Student: The target is a DUF961 domain-containing protein from Bacilli, and the site is a short loop with the strands around it. The binder is an antibody Fv.

Target sequence: MKYKLNLNNLLSTATEPTTKFIYENGEKTEKISGYAYRLLDLEFGEPVIVVLPKLKEIPVSTYVNVVNAIGTPYKNQNGAVLMSIKADDIRKAN

Starting design: VH: EVQLVQSGAEVKKPGASVKVSCKASGYTFTEHFIHWVRQAPGQGLEWIGGIYPSVGVTVYRRKFQGRVTMTADTSTSTVYMELSSLRSEDTAVYYCARLRTATGLHVWGQGTLVTVSS VL: DVQVTQSPSSLSASVGDRVTITCRSSQSSPSSLYPSTLSWYLHKPGKAPQLLIYEASNRASGVPDRFSGSGSGTDFTLTISSLQPEDFATYYCMQNQRGDRTFGQGTKVEIK

Predicted structure:
């Protein structure tokens, strides 16, 4: 099940995005599935990981909005339900 | 295994400052907020604030704004909470914790007793 | 400032009893990621607090199914369906509202 998310006024960090690779038959390929950005939701005191399809330079220490964020719940190895977030873009907030 | 290990008990006089440490292990230190919560004798739990270590961003409860400073040392995976202008009402057990409101691991330090007395 | 009020402040119960604790917040504060930010903790003297319920109704890993949470908006309930000897403790709700985390005053559950 996928959820449309409203992720606004998150704080960008200086952390370089993590390249995400496609896995086939449980093995990592050289194919890129996206780029994971770590943003901060200061309103709730949580980091938020957002995956973009293309690498984009994001201004550091800047409030941003996430464009067309879609969340997909998943269960981690400890049984906890987490959210995988994919989006079209990350833009400076006005 | 995820652990938060705090520094030992402290005795302070009114007007002094205290700095409590919290060393993290078993997870990627820079990727999670660390929060501080205290409990005074006979009282409930009280959130003080939190820090995101990789960038040093802090959120403090308004009551503590101006008296609390949280810092992080990523080379030692340690956060610090310093509380200044101590009063007898600051006598409490201070906990560091990962306090996620969402899914994930929750872990608390063992607590640090800070006693403020003349 | 957000106020979070628990009811009752204390209660006495026997092993096997059904226990209900309520938590009321002065404001609703859902995030786009978390429809509710209300959690429940168990706390015993000399021990660190233990998370029981997050996002109003989700049991934390390792928490027995006799613990359940419900509610939304400003009104929330923790239910212990059949109280066990290890459940005598103080229970706190906590609301994360705009980054400010407010605990209720606590509910002490004592043996009758």
């Amino acid at each position: 099940m996928k959820y449309k998310l409203n992720l606004n006024n998150l704080l960008s960090t200086a952390t370089e995005p993590t390249t995400k690779f496609i896995y086939e038959n449980g093995e990592k390929t050289e194919k890129i599935s996206g780029y994971a950005y770590r943003l901060l939701d200061l309103e709730f005191g949580e980091p938020v990981i957002v995956v973009l399809p293309k690498l984009k330079e994001i201004p550091v220490s800047t409030y941003v909005n996430v464009v067309n964020a879609i969340g997909t719940p998943y269960k981690n190895q400890n049984g906890a339900v987490l959210m995988s977030i994919k989006a079209d873009d990350i833009r400076k907030a006005n | 295994e995820v652990q938060l290990v705090q520094s030992g008990a402290e005795v302070k006089k009114p007007g002094a400052s205290v700095k409590v440490s919290c060393k993290a292990s078993g997870y990627t230190f820079t990727e999670h907020f660390i929060h501080w919560v205290r409990q005074a004798p006979g009282q409930g739990l009280e959130w003080i604030g939190g820090i995101y270590p990789s960038v040093g961003v802090t959120v403090y409860r308004r009551k503590f704004q101006g008296r609390v400073t949280m810092t992080a040392d990523t080379s030692t995976s340690t956060v610090y909470m310093e509380l200044s202008s101590l009063r007898s009402e600051d006598t409490a057990v201070y906990y560091c914790a990962r306090l996620r409101t969402a899914t994930g691991l929750h872990v608390w330090g063992q607590g640090t007793l800070v006693t403020v007395s003349s | 400032d957000v106020q979070v009020t628990q009811s009752p402040s204390s209660l006495s119960a026997s092993v096997g009893d059904r226990v209900t604790i309520t938590c009321r917040s002065s404001q609703s504060s859902p995030s786009s990621l978390y429809p509710s930010t209300l959690s429940w903790y168990l706390h015993k003297p000399g021990k660190a607090p233990q998370l029981l319920i997050y996002e109003a109704s989700n049991r934390a890993s390792g928490v027995p199914d006799r613990f359940s949470g419900s509610g939304s908006g400003t009104d929330f309930t923790l239910t212990i369906s059949s109280l066990q000897p290890e459940d005598f403790a103080t229970y706190y709700c906590m609301q994360n509202q705009r980054g400010d985390r407010t605990f209720g005053q606590g509910t002490k559950v004592e043996i009758k």

How should I read the variants?

Tutor: Every structure and binding change here is a computational prediction, not a measurement. H: and L: mark the heavy and light chains, each numbered sequentially, and target residues have no prefix. Each step is compared with the parent, the best design so far.

Student: We begin with L:S31N and L:R101Q. The serine rests against F44, while the arginine only grazes F44, G45 and E46. What happens?

Tutor: Predicted binding is reduced. The variant has no reliable pose, and neither substitution can be singled out.

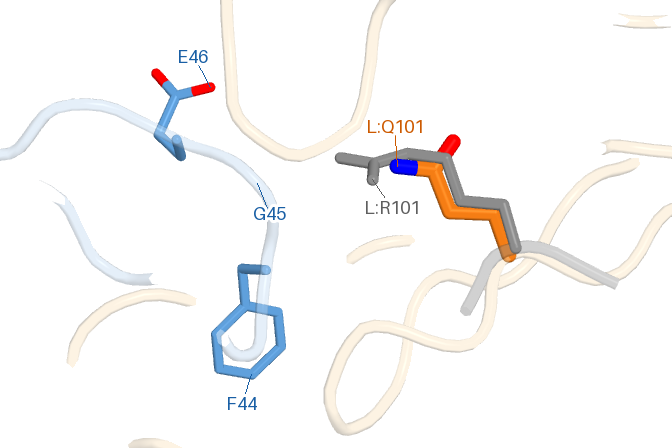
L:R101Q near F44, G45 and E46, with the old side chain gray, the new one orange and target residues blue. Each close-up shows one of several predicted models, with close polar atoms joined by dashes; the discussion ignores those that don't recur across predictions.

Student: What about H:L105E, where the leucine just brushes N78?

Tutor: The modelled interaction gets much stronger, and this becomes the parent. The glutamate hydrogen-bonds to N78, probably suiting that polar amide as leucine cannot. Elsewhere, H:F33 gains packing against L40, H:T101 against E46 and L:L33 against M83.

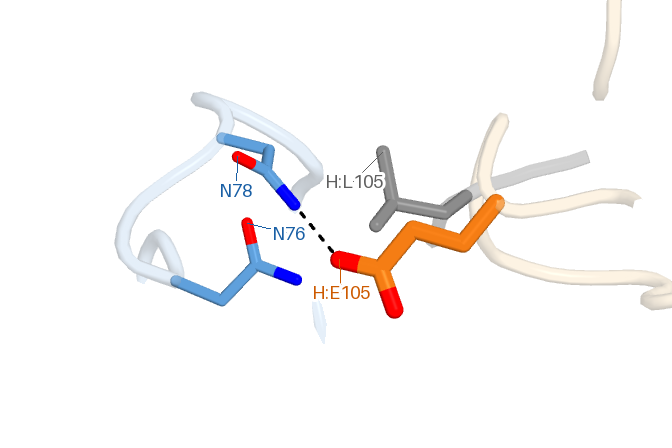
H:L105E beside N76 and N78.

Student: And H:E105K, reversing the charge of N78's partner?

Tutor: That is predicted to impair binding. Lysine finds no lasting contact, and losing the N78 bond apparently outweighs a new salt bridge between L:R101 and E46.

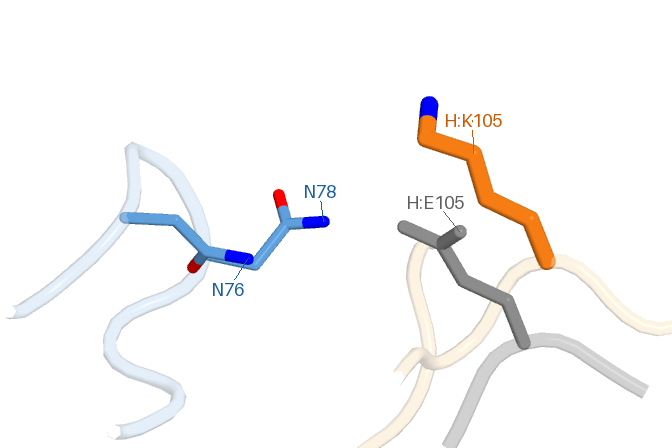
H:E105K beside N76 and N78.

Student: Next come H:E31S and L:Y34L. The glutamate holds R38 through a salt bridge, packing and a backbone hydrogen bond, and the tyrosine lies against F44 and E46.

Tutor: This is expected to be a far weaker binder, and its placement is uncertain. Losing the charge pair, the aromatic ring or both could be responsible.

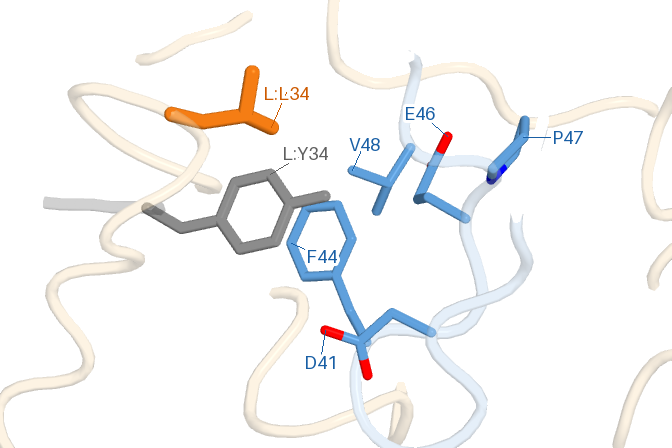
L:Y34L with D41, F44 and E46.

Student: L:G99 makes a backbone-to-backbone hydrogen bond with E43. What does L:G99L do?

Tutor: It reduces predicted binding. Leucine keeps that bond and touches G45, and L:R98 gains a salt bridge with E43. However, L:N96 stops packing against F44 and H:E105 loses N78, so the added bulk may shift the fit.

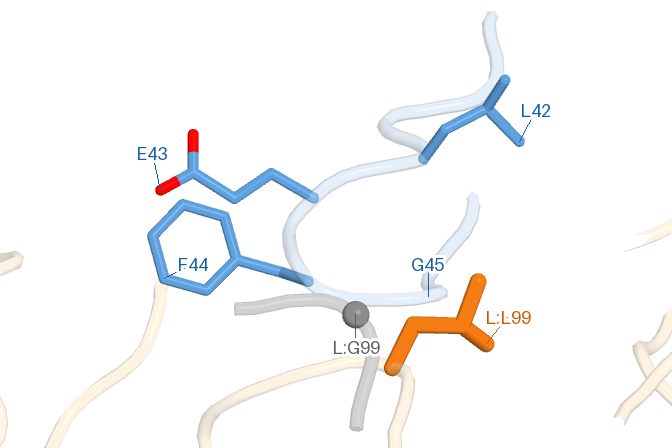
L:G99L near E43, F44 and G45, with the old binder laid onto the new pose.

Student: How about H:F33V with H:A102K? The phenylalanine covers L40, L42, G45 and E46, while the alanine skims E46, A80, V81 and L82.

Tutor: The modelled interaction gets much weaker, with no dependable pose. Valine may be too small for the patch, or lysine may crowd its neighbours, but this step cannot separate them.

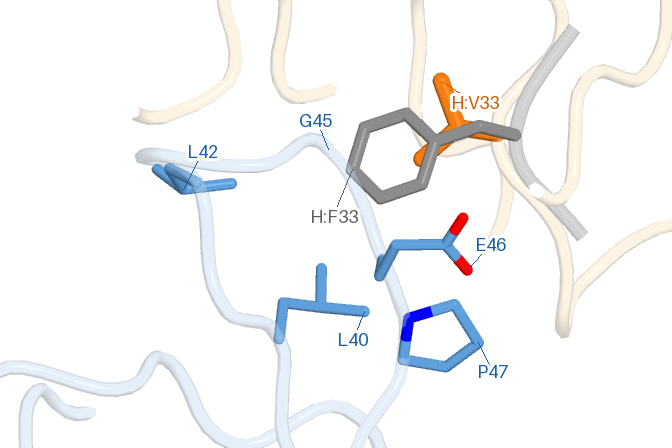
H:F33V near L40, L42, G45 and E46, with the variant laid onto the parent's pose.

Student: Then H:V55M and L:Q97G, where the valine touches T13 and the glutamine touches F44?

Tutor: Predicted binding is improved, and both substitutions enter the parent. Methionine keeps T13 and also reaches L11 and S61, while glycine hardly meets E43 or F44. Longer reach or a more flexible light-chain loop could explain it. The gain comes even though H:E105 loses its N78 bond.

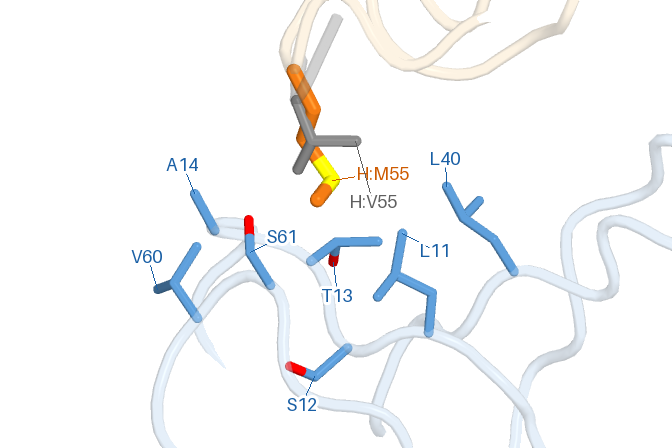
H:V55M among L11, T13 and S61.

Student: H:F33 now contacts P47 as well as L40, L42, G45 and E46. What of H:F33L alone?

Tutor: It is predicted to impair binding severely, and the complex cannot be placed with confidence. Leucine is hydrophobic too, so the patch probably needs the ring's broad, flat face.

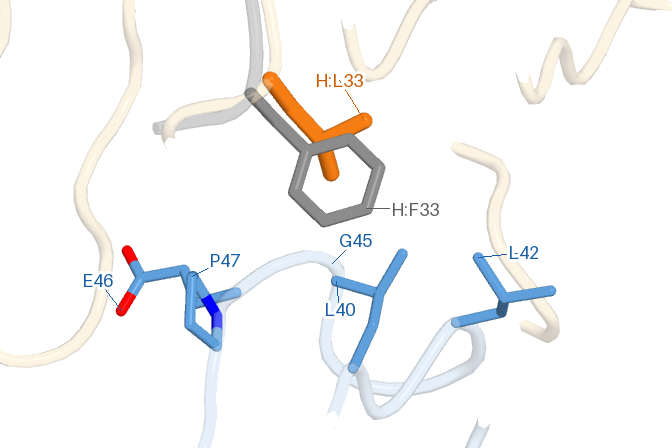
H:F33L with L40, L42, G45, E46 and P47.

Student: Now L:N96V and L:R101N. Both original residues hydrogen-bond to the backbone of F44, and L:N96 also packs against that residue.

Tutor: Predicted binding is greatly reduced. Valine keeps the packing, but its side chain cannot hydrogen-bond, and the shorter L:N101 makes no steady contact. H:T101 and L:Y34 lose packing with E46, and L:R98 loses its backbone bond with E43. Giving up both bonds to F44 is a likely cause.

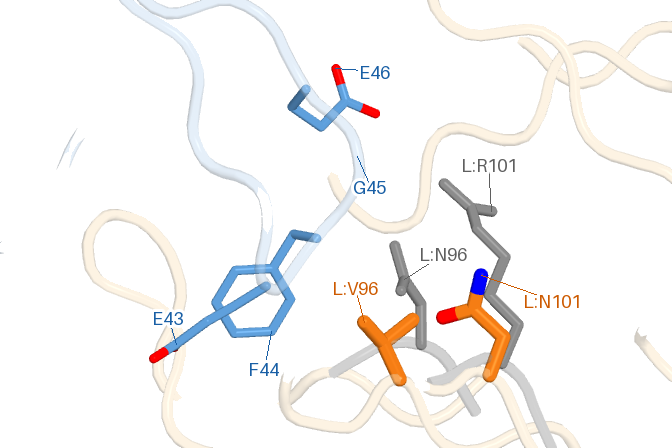
L:N96V and L:R101N around E43, F44, G45 and E46.

Student: Suppose the same asparagine changes through L:N96L, alongside L:L33K. L:L33 sits among L7, V48, M83 and I85.

Tutor: A weaker binder is expected. Lysine keeps L7, touches F44 and forms salt bridges with D41 and E43, but leaves the rest of the hydrophobic patch. L:L96 meets F44 without the hydrogen bond. Elsewhere, contacts appear at G45 and V81 while packing is lost at L5 and E46. The new charge pairs seem not to repay the combined losses.

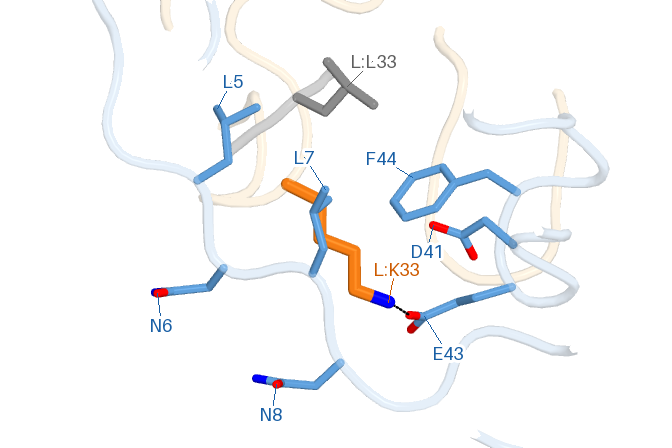
L:L33K near L7, D41, E43 and F44.

Student: And L:Y34V by itself, replacing the ring against F44 and E46?

Tutor: The modelled interaction gets far weaker. Valine holds no stable contact, presumably lacking the reach. L:P30 also loses F44, and L:S32 trades L5 and N6 for a bond to D41, so the tyrosine may help position its whole loop.

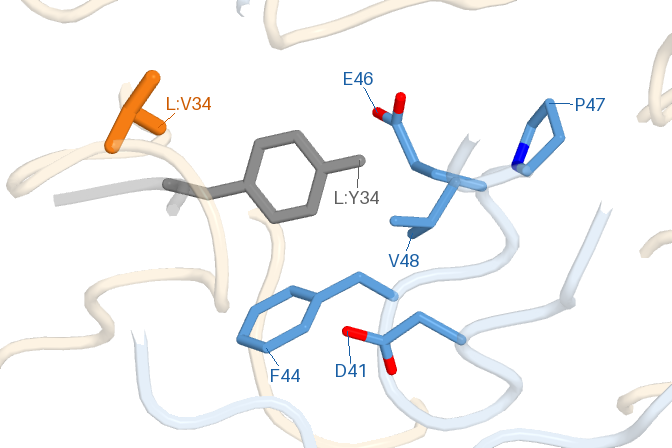
L:Y34V with D41, F44 and E46.

Student: L:R101 hydrogen-bonds to the F44 backbone. How does L:R101K fare?

Tutor: Predicted binding is reduced, although lysine keeps both bond and charge. L:Y34 comes off F44, and L:R98 swaps its backbone bond with E43 for packing and a salt bridge. Arginine's shape may support the surrounding arrangement better.

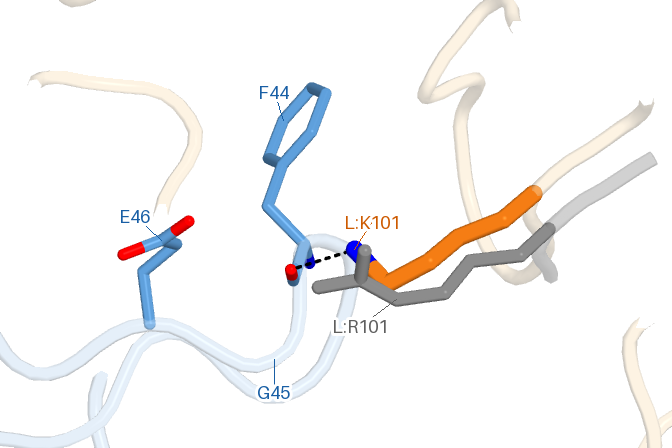
L:R101K beside F44, G45 and E46.

Student: What about L:S29G, at a serine that scarcely reaches F44?

Tutor: That is expected to be a much weaker binder. Glycine makes no persistent contact, and L:Y34 loses its packing with E46. The contacts hardly explain so large an effect, though glycine might loosen the loop.

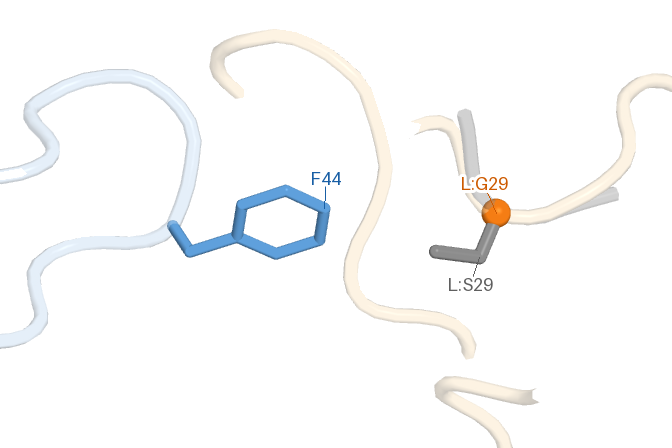
L:S29G near F44.

Student: And L:D100R, at an aspartate that scarcely reaches E43?

Tutor: It is predicted to improve binding and is carried forward. Arginine also only grazes E43, so the benefit may come from replacing a negative charge with a positive one near an acidic loop. H:E105 regains N78, L:S32 packs against N6 and L:R98 adds a bond to E43. Meanwhile H:M55 loses L11, L:P30 loses F44 and H:R100 loses its salt bridge with E46.

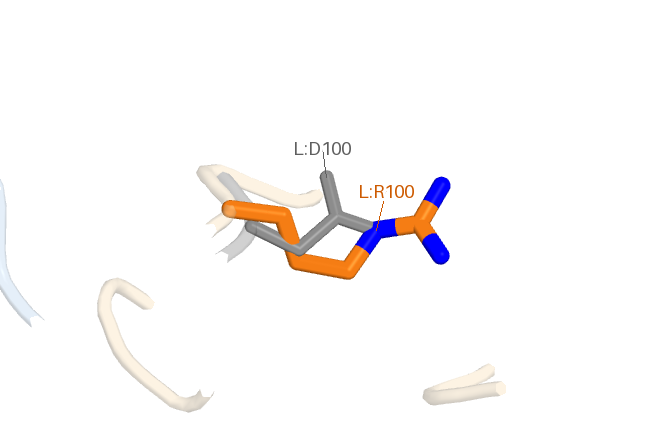
L:D100R, with no target residue close enough to be drawn.

Student: Next are H:E105T and L:R101H. The glutamate now hydrogen-bonds to N76 and N78, while the arginine bonds to the F44 backbone and forms a salt bridge with E46.

Tutor: Predicted binding is sharply reduced, and no trustworthy pose emerges. Both replacements are shorter and largely uncharged, so either could forfeit those polar links.

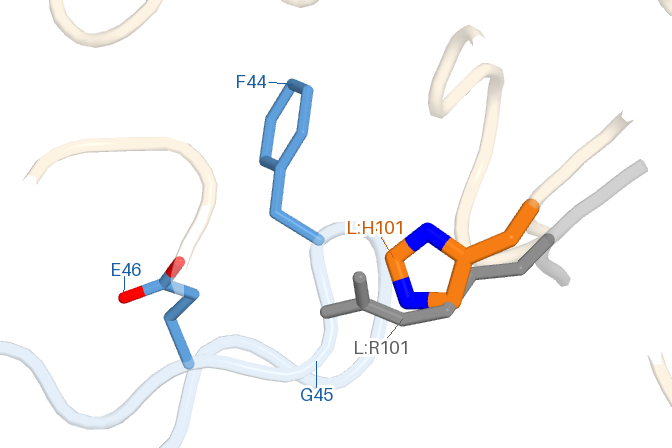
L:R101H beside F44, G45 and E46.

Student: What about L:S32W with L:N96S? L:S32 nestles against L5 and N6 and bonds to the N6 backbone. L:N96 still packs against F44 and bonds to its backbone.

Tutor: The pair is predicted to impair binding greatly, leaving the pose unresolved. Tryptophan may be too bulky, or serine too short to reach the F44 backbone.

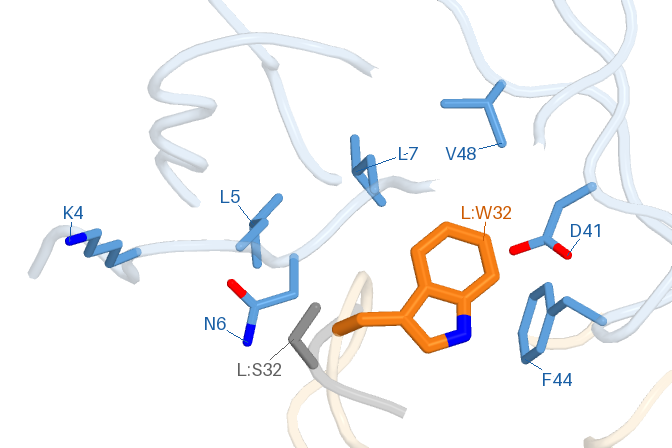
L:S32W among L5, N6, L7 and F44.

Student: Which design comes out best overall?

Tutor: The one carrying H:V55M, H:L105E, L:Q97G and L:D100R. It is expected to be a far stronger binder than the start, and its interface is predicted with confidence.

Its sequence: VH: EVQLVQSGAEVKKPGASVKVSCKASGYTFTEHFIHWVRQAPGQGLEWIGGIYPSMGVTVYRRKFQGRVTMTADTSTSTVYMELSSLRSEDTAVYYCARLRTATGEHVWGQGTLVTVSS VL: DVQVTQSPSSLSASVGDRVTITCRSSQSSPSSLYPSTLSWYLHKPGKAPQLLIYEASNRASGVPDRFSGSGSGTDFTLTISSLQPEDFATYYCMQNGRGRRTFGQGTKVEIK

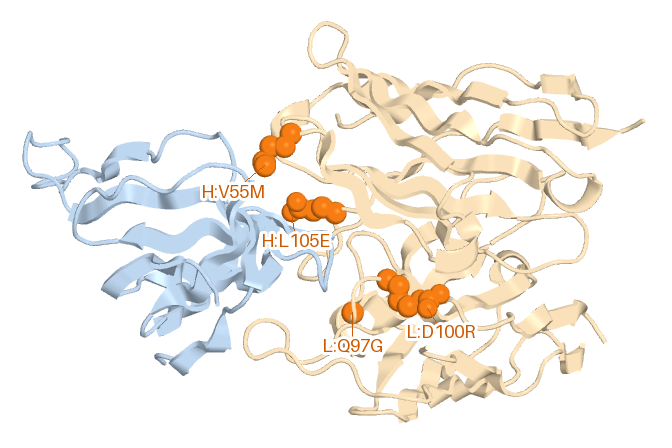
The whole final complex, with the target pale blue, the binder pale orange and side chains that differ from the start as orange spheres.

Student: So what does this target want from a binder?

Tutor: The predictions favor a close grip on the stretch from L40 to P47. That means aromatic rings at H:F33 and L:Y34, hydrogen-bond donors at L:N96 and L:R101 for the F44 backbone, and backbone bonds from L:R98 and L:G99 to E43. Nearby, L:R100 is preferred to aspartate.

Around that core, they favor glutamate at H:E105 for N76 and N78. The best model also has acidic H:E31 at R38, hydrophobic L:L33 among L7, V48, M83 and I85, small polar L:S32 at N6, and H:M55 together with L:G97, although these positions change only in paired steps.

They weigh against shrinking the rings, removing the F44 hydrogen bonds, putting lysine in place of H:E105 or L:R101, enlarging L:G99 to leucine, or turning L:S29 into glycine.